Designing a minibinder against a YceD family protein

The starting design is an 86-residue helical minibinder, rich in arginine, set against a YceD family protein from Paeniroseomonas aquatica, possibly a single domain of it.

Target: MPPELTLPEFHRPVPLGTVGQAGRRLALEATPEECAALAGRLGILDLASLTASLQLLPEEGGSVRVEGRLVARLTQACVVSLDPVGQAVDEEIAFRLLPPGREPQDGPDDIDEIESPDGIADLGEALAELLALALDPYPRAPAAELPAEAGGAVTGGFAALAALRRKG

Starting design: SRRRRRFRRRRRMSRRKRRMVRRLIRRFRELMERSGSRDIDREMPRVLRLIFRSYREEYGGEDLDRGERREAKKMFKRELRRLERQ

The binder's helix 2 rests on target G157, F158 and L161. Helix 3 runs from target R41 and L42 to the loop around P137 and Y138, while helix 4 lies over target L133 and faces several acidic residues. All structures here are computer models, and every binding outcome is predicted from them rather than measured.

1. Q: What follows from replacing D with E at position 39 and E with N at position 58?
A: The design ranks far lower, with no reliable placement on the target. Neither binder D39, in a loop, nor E58, in helix 3, holds a steady contact beforehand, so the contacts leave this unexplained.

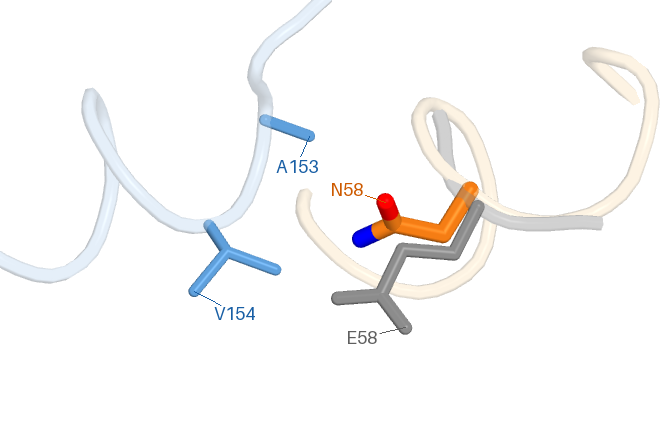
E to N at position 58, overlaid on the earlier pose near target A153 and V154, with the old side chain gray, the new one orange and target residues blue. Each close-up shows one of several predicted models, with close polar atoms joined by dashes; the text counts only contacts that most of the models share.

2. Q: How do F to E at position 52 and R to K at position 56, both in helix 3, fare?
A: The predicted effect is strongly negative, and the pose becomes uncertain. Binder F52 lies against target L133 and P137, a nonpolar surface that probably suits a carboxylate poorly. Binder R56 rests on target Y138, and lysine keeps its charge, but the two replacements cannot be judged separately.

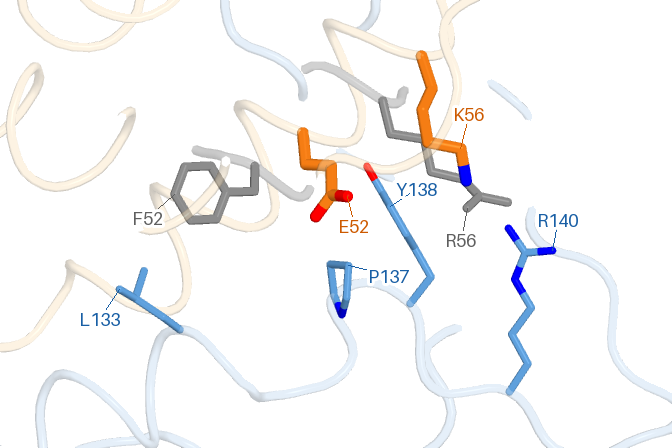
F to E at position 52 and R to K at position 56, with target L133, P137, Y138 and R140.

3. Q: What about L to F at position 31, R to S at position 46 and R to Y at position 53?
A: The result is far inferior by the score, with no dependable pose. Binder L31 touches target F158 and L161, and binder R46 touches target L42. Binder R53 lies on target V79 and Y138 and hydrogen-bonds to the P137 backbone. Altered size or reach at any of these sites could be responsible.

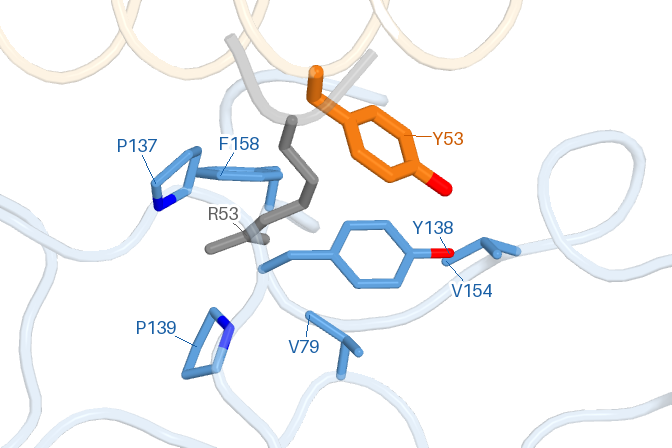
R to Y at position 53, with target V79, P137, Y138 and P139.

4. Q: Suppose R goes to F at position 53 and R to G at position 69?
A: This is expected to hurt greatly, and the model cannot settle on a pose. The binder's arginines hydrogen-bond to the backbone of target P137 and L133, respectively. Neither new residue has a side-chain donor, and glycine may also loosen helix 4.

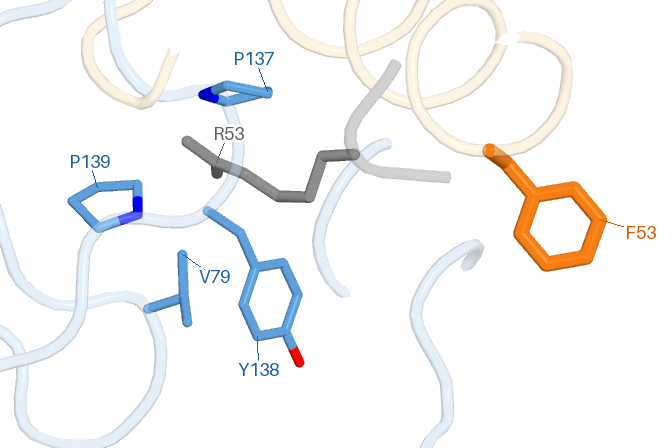
R to F at position 53, overlaid on the earlier pose beside target V79, P137 and Y138.

5. Q: Where do R to T at position 56, E to Y at position 58 and R to M at position 66 lead?
A: The modelled interface deteriorates sharply, leaving no trustworthy pose. Binder R66, in helix 4, pairs with target E91 and covers L133 and A134. Methionine cannot make that salt bridge, and threonine at 56 may fall short of target Y138. Binder E58 has no steady partner to lose.

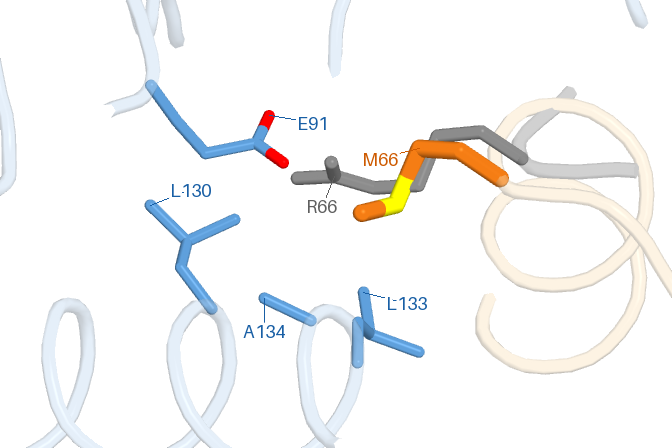
R to M at position 66, with target E91, L133 and A134.

6. Q: What comes of R to L at position 49 and K to R at position 74?
A: The design ranks far higher and becomes the running best, carrying both forward. In helix 3, binder L49 keeps contact with target L135 but gives up arginine's contact with P137 and hydrogen bonds to the L42 and G43 backbone. Binder R74 loses lysine's bonds to the target G107 and D110 backbone and only grazes that region. Meanwhile binder R69 gains target P137 and binder R70 pairs with target D110, although binder R12 leaves target P108. Leucine may suit this largely nonpolar spot without burying a charge, but neither replacement is isolated.

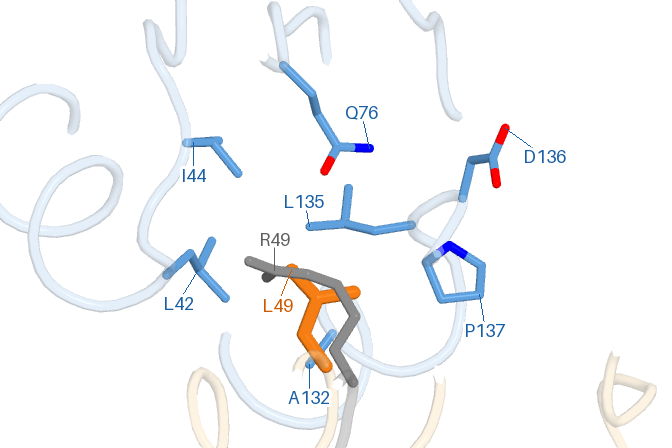
R to L at position 49, with target L42, I44, L135 and P137.

7. Q: How does the running best respond to P to L at position 45 and E to Q at position 71?
A: The predicted effect is heavily negative, with no clear pose. Binder P45, early in helix 3, sits on target A128 and E129, while binder E71 has no steady contact. The contacts do not reveal which replacement matters.

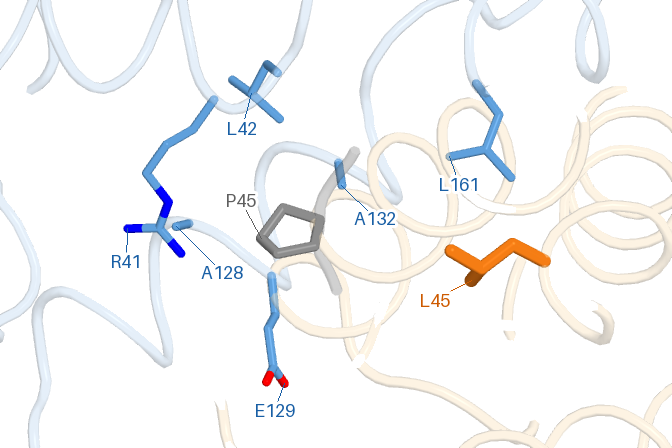
P to L at position 45, overlaid on the earlier pose near target L42, A128 and E129.

8. Q: What happens with S to A at position 35, R to G at position 46 and R to P at position 56?
A: The variant ranks much lower and cannot be placed reliably. Binder S35 touches target R165. Binder R46 bonds to the target G40 backbone and lies on L42 and L164, all of which its side chain can reach and glycine probably cannot. Proline at 56 may also distort helix 3 beside target Y138.

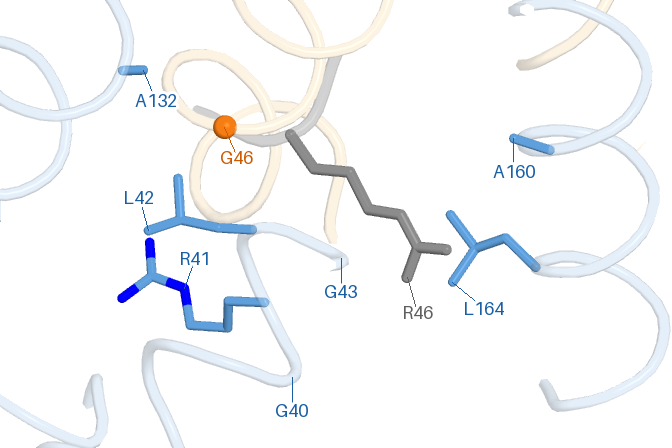
R to G at position 46, overlaid on the earlier pose with target G40, L42 and L164.

9. Q: And S to N at position 1 with K to L at position 73?
A: The design is inferior by the score, and its pose shifts. Binder position 1 makes no steady contact either way. Binder L73, in helix 4, still touches target L133 but loses lysine's salt bridges to D112 and E129, suggesting that the charge matters here.

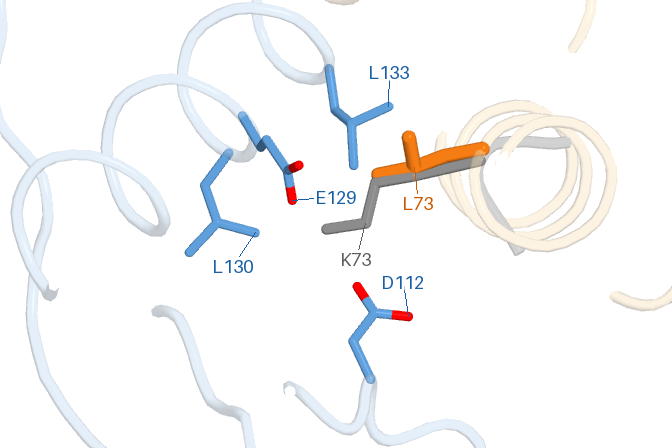
K to L at position 73, with target D112, E129 and L133.

10. Q: What do P to A at position 45, L to F at position 50 and R to E at position 53 do?
A: They are expected to hurt badly, and no convincing pose emerges. Alanine alters the contact with target A128 and E129, and phenylalanine may crowd target A160 and L161, where binder L50 rests. Glutamate cannot donate binder R53's bond to target P137. That arginine seems useful, though it never changes alone.

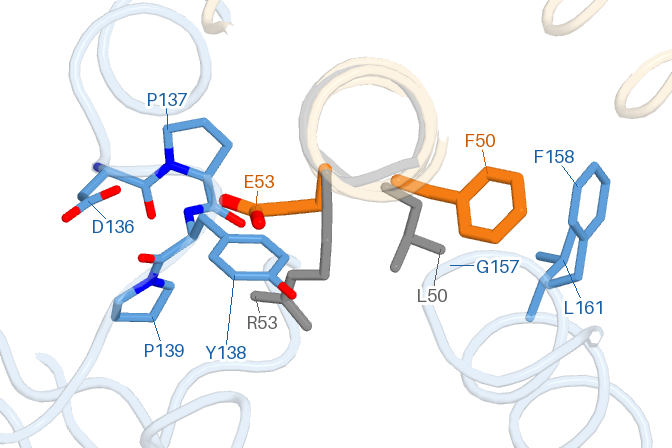
R to E at position 53 and L to F at position 50, overlaid on the earlier pose with target P137, Y138 and L161.

11. Q: How do R to L at position 42, L to Y at position 49 and R to H at position 78 compare?
A: The modelled interface deteriorates severely, and the placement is uncertain. The replacements remove the arginines through which binder 42 pairs with target E9 and binder 78 with target D106. Tyrosine at 49 may also be too bulky beside target L135.

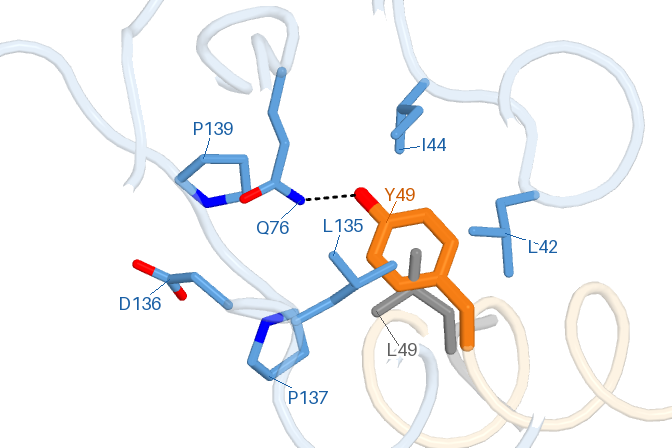
L to Y at position 49, with target L42, L135 and P137.

12. Q: What if P to L at position 45 accompanies D to E at position 63?
A: This step ranks far lower, and the binder shifts. Binder L45 finds no steady partner, unlike the proline on target A128 and E129, and binder R46 and R70 lose their bonds to the target G40 and D110 backbone. Binder loop position 63 has no steady contact before or after, so the cause of the shift is unclear.

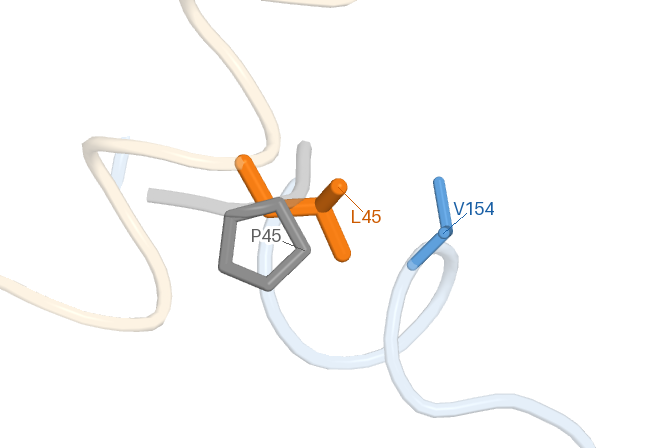
P to L at position 45, with the old binder overlaid on the new pose near target V154.

13. Q: What is the effect of R to K at position 42, R to L at position 46 and E to I at position 58?
A: The design is far inferior by the score and lacks a credible pose. Lysine could in principle still pair with target E9, but leucine has no side-chain donor to replace binder R46's bond to target G40. Isoleucine removes a charge that has no steady partner. Any of them may contribute.

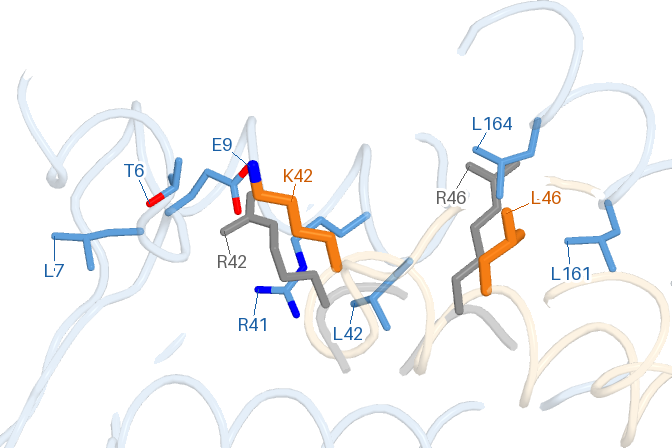
R to L at position 46 and R to K at position 42, overlaid on the earlier pose with target E9, R41, L42 and L164.

14. Q: What results from S to I at position 37, D to R at position 41 and P to L at position 45?
A: The modelled interface improves, and all three enter the new running best. Binder I37, in a loop, meets target L164, where serine had no steady contact. Binder L45 keeps target A128 and E129 and adds R41 and L42, while binder R46 gains a backbone-to-backbone bond with target R41. Binder position 41 loses aspartate's faint contact with target R41 and E125. Added nonpolar contact is a plausible cause, but given steps 7 and 12, any benefit of leucine at 45 appears to depend on the accompanying replacements.

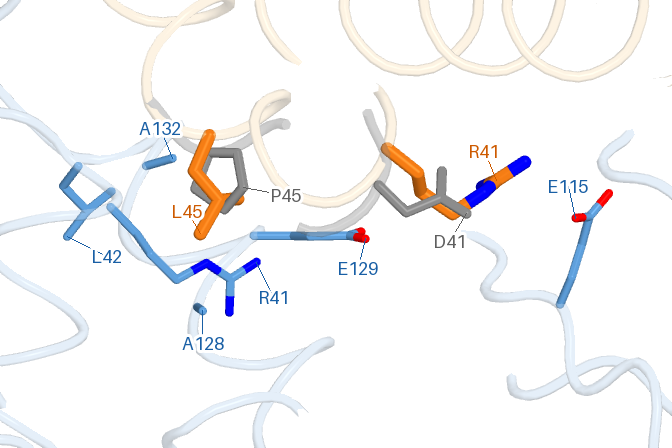
P to L at position 45 and D to R at position 41, with target R41, L42, A128 and E129.

15. Q: How do G to N at position 67 and R to E at position 82, both in helix 4, turn out?
A: The predicted effect is negative. Binder position 67 just brushes target D110 in either form, and position 82 has no steady partner. Binder I37 loses target L164, which the local contacts do not explain.

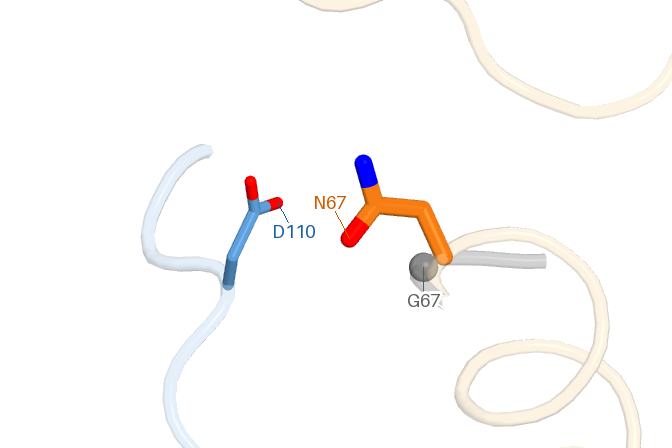
G to N at position 67, with target D110.

The best design overall comes from step 14 and ranks far higher than the start, with a confidently predicted interface. It carries S to I at position 37, D to R at 41, P to L at 45, R to L at 49 and K to R at 74.

Final design: SRRRRRFRRRRRMSRRKRRMVRRLIRRFRELMERSGIRDIRREMLRVLLLIFRSYREEYGGEDLDRGERREAKRMFKRELRRLERQ

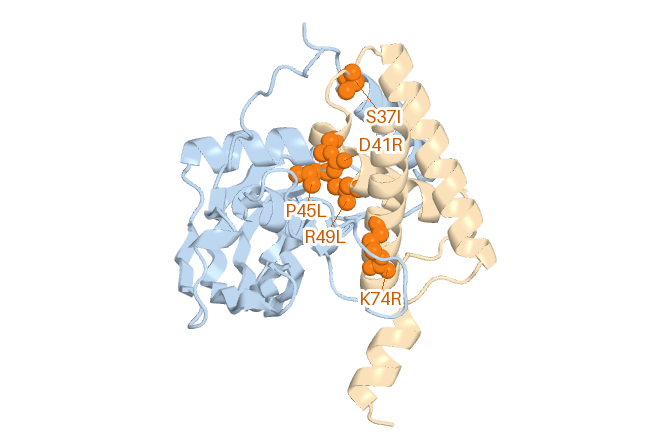
The whole final complex, with the target pale blue, the binder pale orange and side chains that differ from the start as orange spheres.

The predictions favor nonpolar side chains along the target's hydrophobic surface: binder F28 and L31 on target L161, I37 on L164, L45 on L42 and A128, L49 on L135 and P137, L50 on A160, and F52 on L133 and P137. They also favor long hydrogen-bond donors, with binder R46, R53 and R69 reaching the target backbone at G40, P137 and L133, respectively. Positive charges meet the target's acids: binder R42 with target E9, R66 with E91, R70 with D110 and D112, K73 with D112 and E129, and R78 with D106.

Because every step combines replacements, these preferences are inferences. The predictions argue against acids at binder 52 or 53, aromatic rings at 49, 50 or 53, glycine or proline at 46, 56 or 69, and removing charges that pair with the target.